Designing a minibinder against a Nitriliruptor RNA 2',3'-cyclic phosphodiesterase

Target sequence: MSGEPTWRLFVALPIPDHVRVLGQAALAPARDAGADLTWTRPEGWHLTLAFLGNVPENRVPEVEAAVGGAVRAHGTGPIGCEVTGADRFDGRALFLSVADDPRGAIAALGDAIQTTLAAADLPVTSRPVRPHLTLARGGRRGARVTDEVVAAVAAVAARWEADEVNLVRSHLGDGPARYEPVATWGLTGRA

Starting binder sequence: GARERAEEVVASYSEEELRALLLYGSGIAAFDIAEENEVTEEEATALFDLLMDLERRFLEEERRR

Modelled complex:
Amino acid sequence: MSGEPTWRLFVALPIPDHVRVLGQAALAPARDAGADLTWTRPEGWHLTLAFLGNVPENRVPEVEAAVGGAVRAHGTGPIGCEVTGADRFDGRALFLSVADDPRGAIAALGDAIQTTLAAADLPVTSRPVRPHLTLARGGRRGARVTDEVVAAVAAVAARWEADEVNLVRSHLGDGPARYEPVATWGLTGRA
Amino acid sequence: GARERAEEVVASYSEEELRALLLYGSGIAAFDIAEENEVTEEEATALFDLLMDLERRFLEEERRR
């Protein structure tokens, strides 16, 4: 080991409790149809804005400052979110597409955060944000997301406002991935 | 050690599989790969370094298209 502990970090919009509860209930038929998939626990649902990956622990305060600064400088207020459909990629993951209001607001916020992190020479993947909520994966058994499963989740409808940004630490290697919010900022609409 | 395990994990997927997972799933796909292969924390660090490099390459290739 290089002797320096690292945290695995990402930045995300959390999913409100009421959406998680409604979504969990609405997914019951899809879970039956896709019983051999690995389903993301509702506690792990989020809309990713930026992925940093491995960050040295001693740089985490710099990440917090950069993300907080980017959110304040960007100055967006709450963002309307709506589930618009279901899809899969390469048969390996099932997700819900999320539309935003104002249109493009989530991508713009993600871009502002990613740009600020990159300018501070902090780890970050630079990529366009496509708002989505991952629901399930093929897992160890190699199960595929079928047409039947996609159809079963297609009726899921949800609408909410995203009003905060989380910096999230992930924990691996001891059972299912666990996600710990380590900092939170509100979307107040003030620069 | 942990680097060799991470390389074995990456090698167990085809490039096309990794491309689909990394380009669409962002960094979240890296967590999926780590969880699916039951890597330790040290192995996860090495694995994420490899996967982030691959993702960067794939994104660059997409921009050239």

The site on this RNA 2',3'-cyclic phosphodiesterase is built mainly from strands and loops. The target's strands supply Arg8, Thr48, Phe51, Phe89, Arg92, His132, Thr134 and Arg137, and its loops add His46, Arg127, Arg140 and Leu172. The 65-residue binder meets it chiefly through helices 2, 3 and 4.

Nothing here is measured: all structures and effects on binding are a model's predictions. Each candidate is made from, and compared with, the best design so far, called the reference.

Candidate 1. Problem: What does G27I/E41Y do in a binder loop and helix 4? Solution: Predicted binding is weaker. Binder Ile27 packs against target Phe10, Thr48 and Phe51, where glycine made little contact. However, binder Tyr41 gives up glutamate's salt bridge to target Arg8 and its hold on Leu172, instead resting on Arg8 and hydrogen bonding to the Thr6 backbone. Either substitution could be responsible.

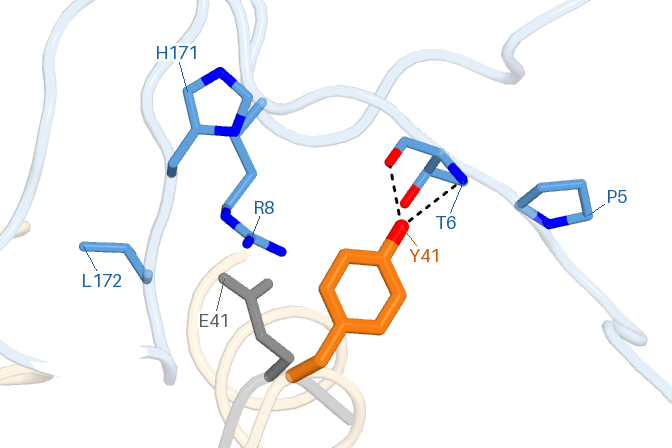
E41Y near target Thr6, Arg8 and Leu172, with the old side chain gray, the new one orange and target residues blue. Throughout, dashed lines are the polar contacts of just the one model drawn; only those that persist from model to model count as bonds in the text.

Candidate 2. Problem: How does E41W fare by itself? Solution: It is expected to hurt badly. Binder Trp41 only grazes the target, with no salt bridge to Arg8 or hydrogen bond to the Leu172 backbone. Both aromatic replacements remove an acid beside an arginine, which probably explains part of the cost.

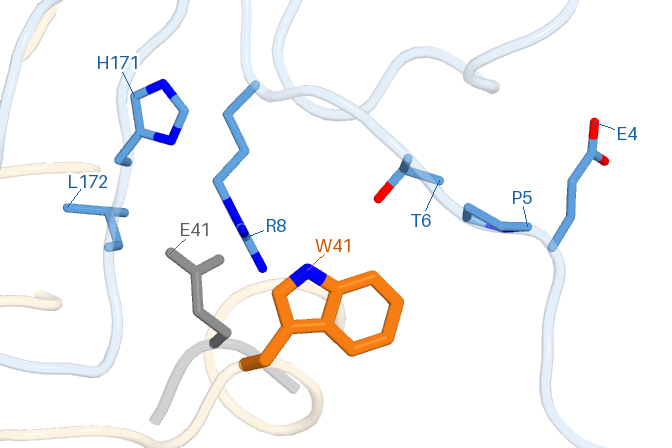
E41W near target Thr6, Arg8 and Leu172.

Candidate 3. Problem: What follows from I28L in helix 3? Solution: Predicted binding is about the same. Binder Leu28 keeps isoleucine's packing on target His46 and also reaches Phe10. The two isomers appear interchangeable in this setting, and the reference stands.

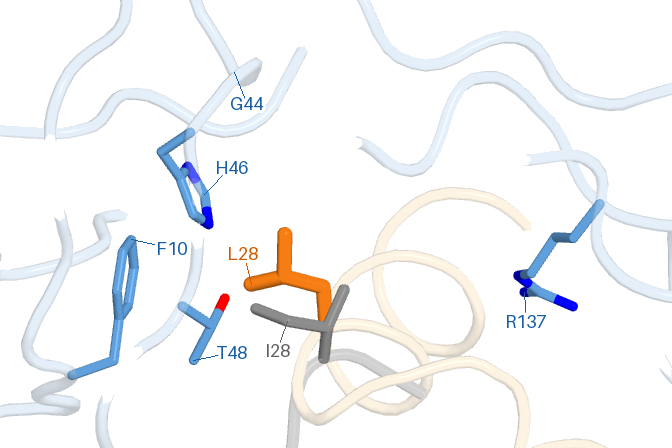
I28L near target Phe10 and His46.

Candidate 4. Problem: What is the effect of E17R/L59E, in helices 2 and 4? Solution: The pair is expected to hurt. Binder Glu17 formed a salt bridge with target Arg92; Arg17 pairs with target Asp90 instead, but brings its positive charge close to Arg92. Binder Glu59 loses leucine's packing on target Arg127, and binder Glu55 loses its hydrogen bond to target Thr125. Repulsion and lost packing may both contribute.

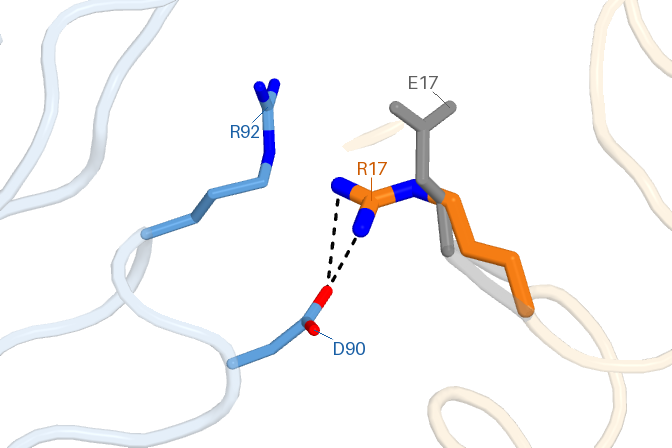
E17R near target Asp90 and Arg92.

Candidate 5. Problem: How does I28V/E38K compare? Solution: Predicted binding hardly changes. The shorter binder Val28 only brushes target His46, while binder loop position 38 makes no lasting contact as either glutamate or lysine. Snug packing at position 28 seems dispensable in this reference.

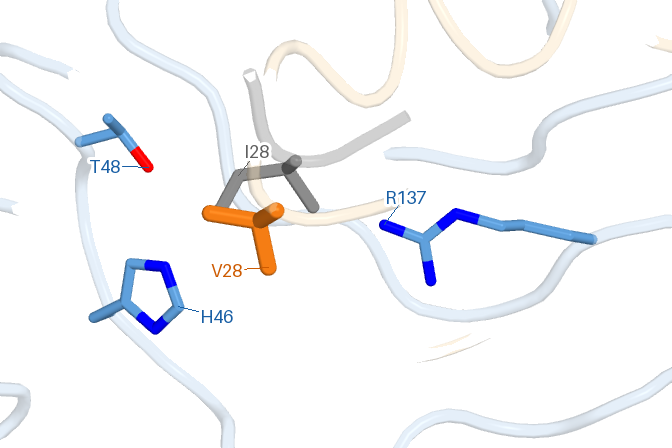
I28V near target His46, Thr48 and Arg137.

Candidate 6. Problem: What does E42V do in helix 4? Solution: It is expected neither to help nor to hurt. Neither side chain holds a steady contact with the target, which probably explains the indifference. A hydrogen bond appears between binder Asn37 and target Arg140 without evident benefit.

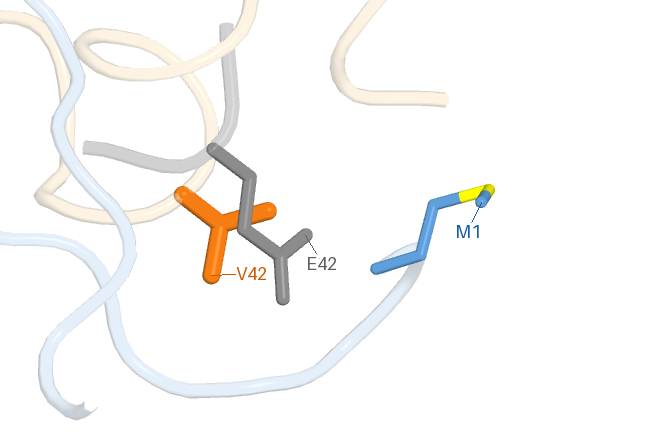
E42V with target Met1.

Candidate 7. Problem: What comes of A44I in the same helix? Solution: Predicted binding is stronger, and this candidate becomes the reference. Like alanine, binder Ile44 packs on target Leu172, and its larger hydrophobic side chain plausibly covers that leucine better. Elsewhere, the backbone of binder Gly27 gains hydrogen bonds to target His46 and Thr48, while binder Phe31 leaves target Phe10 and Phe51. The gain may therefore also reflect a wider adjustment.

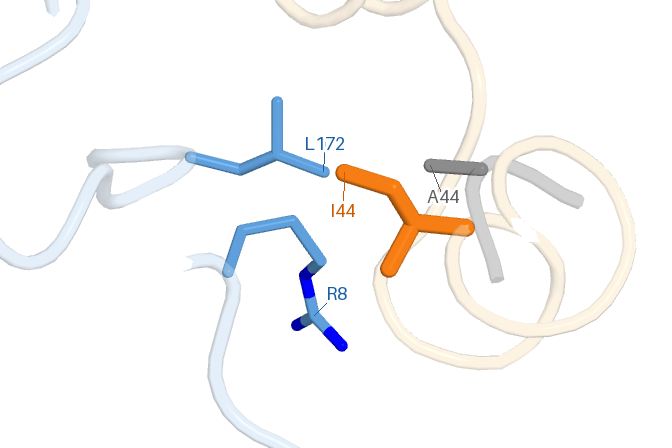
A44I near target Arg8 and Leu172.

Candidate 8. Problem: How does the design respond to E55D in helix 4? Solution: This is expected to hurt. Binder Asp55 keeps the salt bridge to target Arg127 but loses glutamate's hydrogen bond and packing with Thr125. The new backbone bonds at binder Gly27 also disappear. Aspartate has the same charge with one less carbon, so reach appears to matter.

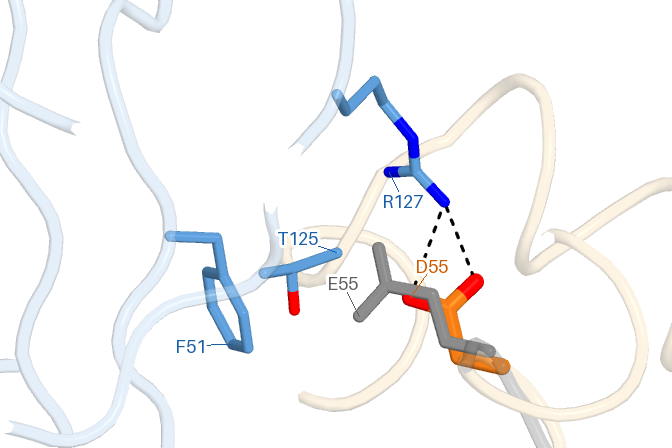
E55D near target Thr125 and Arg127.

Candidate 9. Problem: What happens with S26E/T40Y, both in binder loops? Solution: Predicted binding is much weaker. Binder Ser26 lay against target His46, whereas Glu26 lies against Arg127 and His132. Binder Tyr40 packs on target Gly173, where threonine only skimmed Leu172. Helix 2 loses contacts with target Arg92, His132 and Arg137, suggesting that the binder shifts, though neither substitution can be blamed alone.

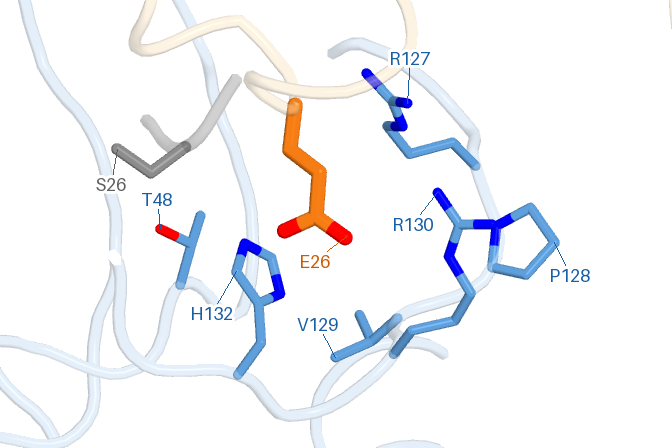
S26E near target Arg127 and His132, with the old binder laid onto the new pose.

Candidate 10. Problem: What does Y24E bring to helix 2? Solution: It is expected to help, and it joins A44I in the reference. Binder Tyr24 packed on target Phe89 and bonded to His132 through its backbone. Glu24 still touches Phe89, adds packing on target Ala93 and Thr134, hydrogen bonds to His132 and Thr134, and forms a salt bridge with Arg137. A carboxylate seems to suit these polar neighbours better than an aromatic ring does.

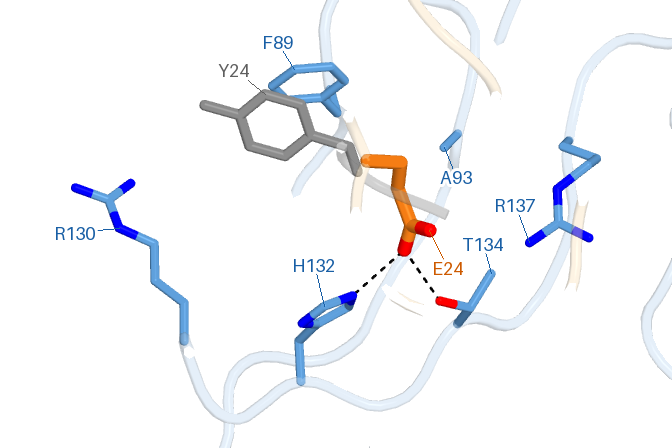
Y24E near target Phe89, His132, Thr134 and Arg137.

Candidate 11. Problem: What is the result of I28L/F31I in helix 3? Solution: Predicted binding is stronger, and both substitutions are carried forward. Binder Leu28 packs on target Thr40 and Thr134 as well as His46. Binder Ile31 keeps Leu172 and Tyr179 but gives up phenylalanine's contacts with target Arg8, Phe10, Phe51 and Ser170. The smaller side chain may let the helix settle differently, as the backbone of binder Ser26 now bonds to target His46. I28L alone was neutral in an earlier reference, but neither substitution is isolated in this one.

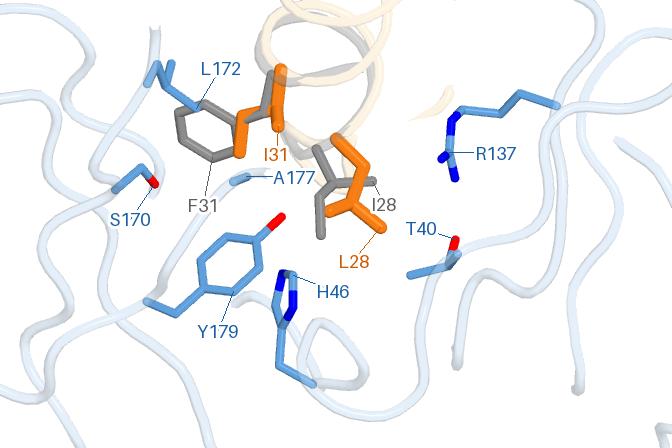
I28L/F31I near target Thr40, His46, Leu172 and Tyr179.

Candidate 12. Problem: What does the charge reversal E24K do? Solution: Predicted binding is far weaker. Binder Lys24 makes only glancing contact, losing glutamate's hydrogen bonds to target His132 and Thr134. Binder Ala20 and Leu21 also leave target Arg92 and Arg137. Lysine cannot accept hydrogen bonds through its side chain, and the surrounding arginines probably repel it.

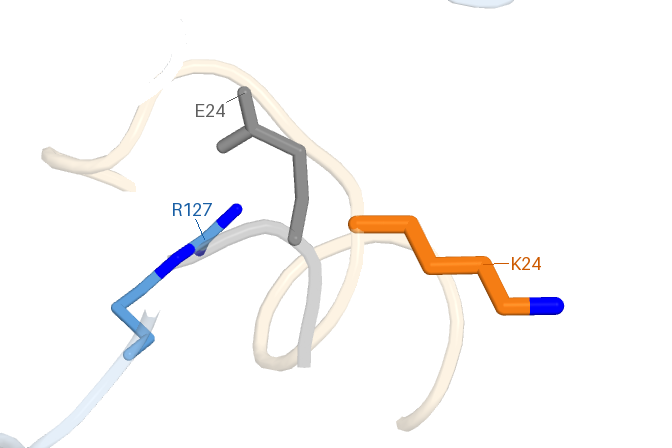
E24K near target Arg127, with the old binder laid onto the new pose.

Candidate 13. Problem: How does D49G fare in helix 4? Solution: Predicted binding stays about level. Binder Gly49 loses aspartate's hydrogen bond to target Asn54, so that bond appears to contribute little. The reference keeps Asp49.

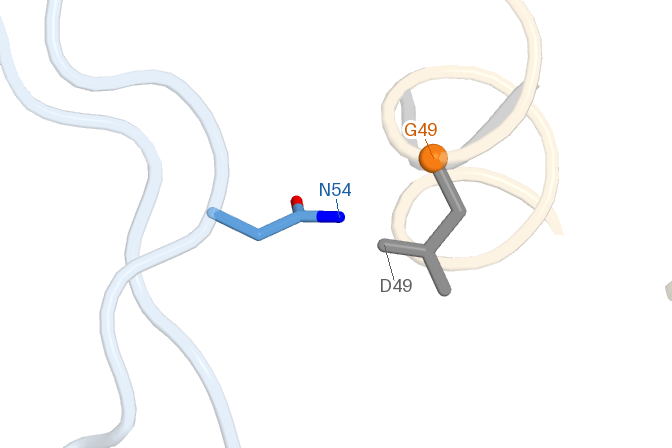
D49G near target Asn54.

Candidate 14. Problem: What follows from E24G? Solution: Removing the side chain is expected to hurt. Binder Gly24 lacks the bonds to target His132 and Thr134 and scarcely meets Phe89 or Ala93, while binder Leu28 loses target Thr40 and Thr134. The cost is smaller than with lysine, consistent with glycine losing useful contacts without adding an unfavorable charge.

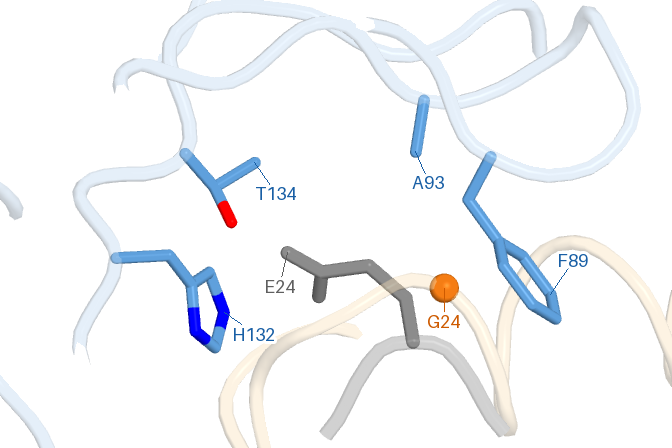
E24G near target Phe89, Ala93, His132 and Thr134.

Candidate 15. Problem: What is the effect of F48Q in helix 4? Solution: Predicted binding is much weaker. Binder Phe48 packed against target Arg8, Phe51 and Leu172; Gln48 keeps only Phe51 of these and turns to Gly53 and Asn54. Binder Thr45 and Glu55 also lose hydrogen bonds to target Arg8 and Thr125. The broad, nonpolar ring probably anchors this helix in a way an amide cannot.

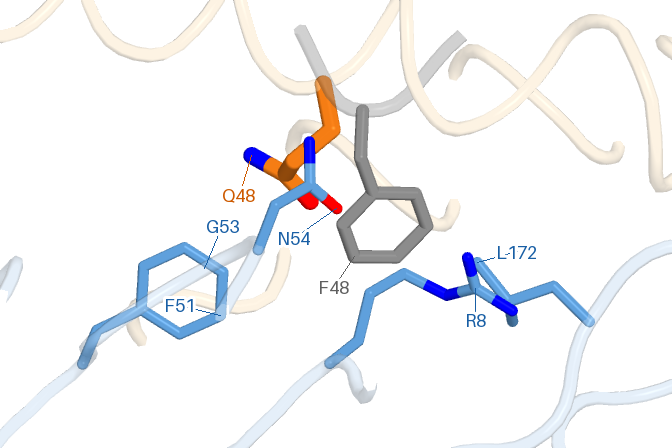
F48Q near target Arg8, Phe51, Asn54 and Leu172.

Candidate 16. Problem: What does A29N do in helix 3? Solution: It is expected to hurt considerably. Binder Asn29 gains a hydrogen bond to target Arg137, which alanine hardly reached. Yet binder Ala20, Leu21 and Glu24 lose their packing on target Arg92, Arg137 and Ala93, respectively. Making room for asparagine may unseat helix 2, costing more than the new bond returns.

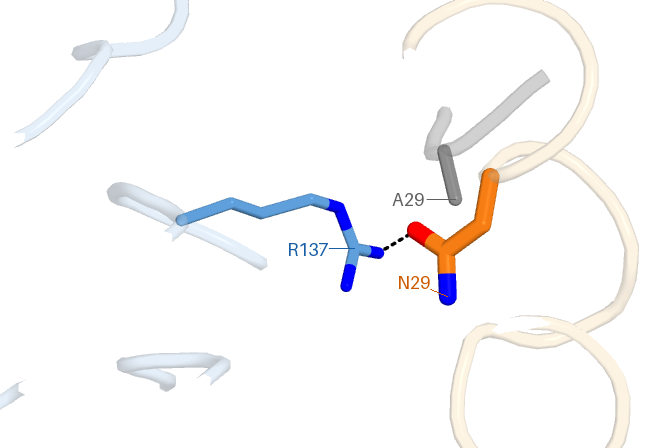
A29N near target Arg137.

Candidate 17. Problem: How does E36Q compare, in the same helix? Solution: Predicted binding is essentially unchanged. Binder Glu36 packed on target Gly139 and Arg140 and hydrogen bonded to the latter; Gln36 bonds to target Thr38 instead. The exchange seems even, and the reference keeps glutamate.

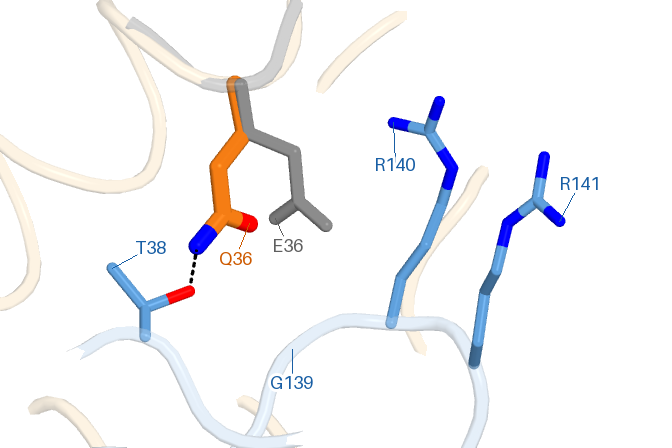
E36Q near target Thr38, Gly139 and Arg140.

Candidate 18. Problem: What comes of A20V in helix 2? Solution: Little difference in binding is predicted. Binder Val20 keeps alanine's packing on target Asp90 and Arg92 and adds Phe89. There appears to be room for the extra bulk but no reward for it, so alanine stays.

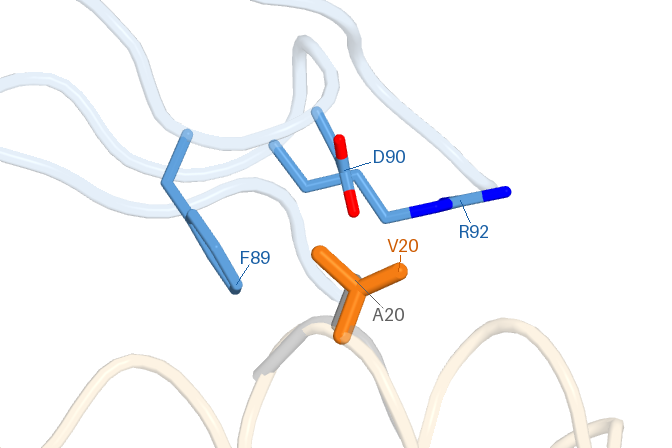
A20V near target Phe89, Asp90 and Arg92.

The best design overall is candidate 11, carrying Y24E/I28L/F31I/A44I. Its predicted binding is far stronger than that of the starting binder, and its interface is modelled with confidence.

Final binder sequence: GARERAEEVVASYSEEELRALLLEGSGLAAIDIAEENEVTEEEITALFDLLMDLERRFLEEERRR

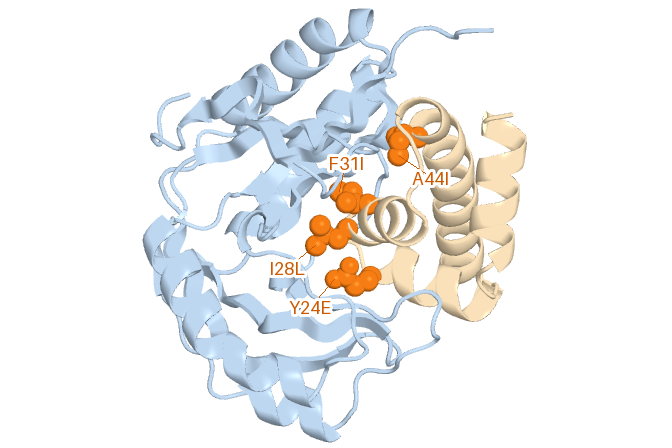
The final complex, with the target pale blue, the binder pale orange and the side chains that differ from the start as orange spheres.

For this target, the predictions favor a hydrophobic patch flanked by well-placed acids. On the binder, that means phenylalanine at 48 against target Arg8, Phe51 and Leu172, isoleucine at 44 against Leu172, and leucine at 28 together with isoleucine at 31. They favor glutamate at binder position 24, bonded to target His132 and Thr134, and at 55, long enough to reach both Thr125 and Arg127. Glutamate is also preferred to tryptophan at binder position 41, although its original salt bridge is absent from the final model. Binder positions 20, 36, 38, 42 and 49 tolerate the substitutions tried.

The predictions argue against lysine or glycine at binder position 24, asparagine in place of the small Ala29, glutamine at 48 and aspartate at 55. G27I/E41Y, E17R/L59E and S26E/T40Y are disfavored as pairs. Above all, they favor substitutions that keep the binder well seated, since a new contact can come at the price of several others.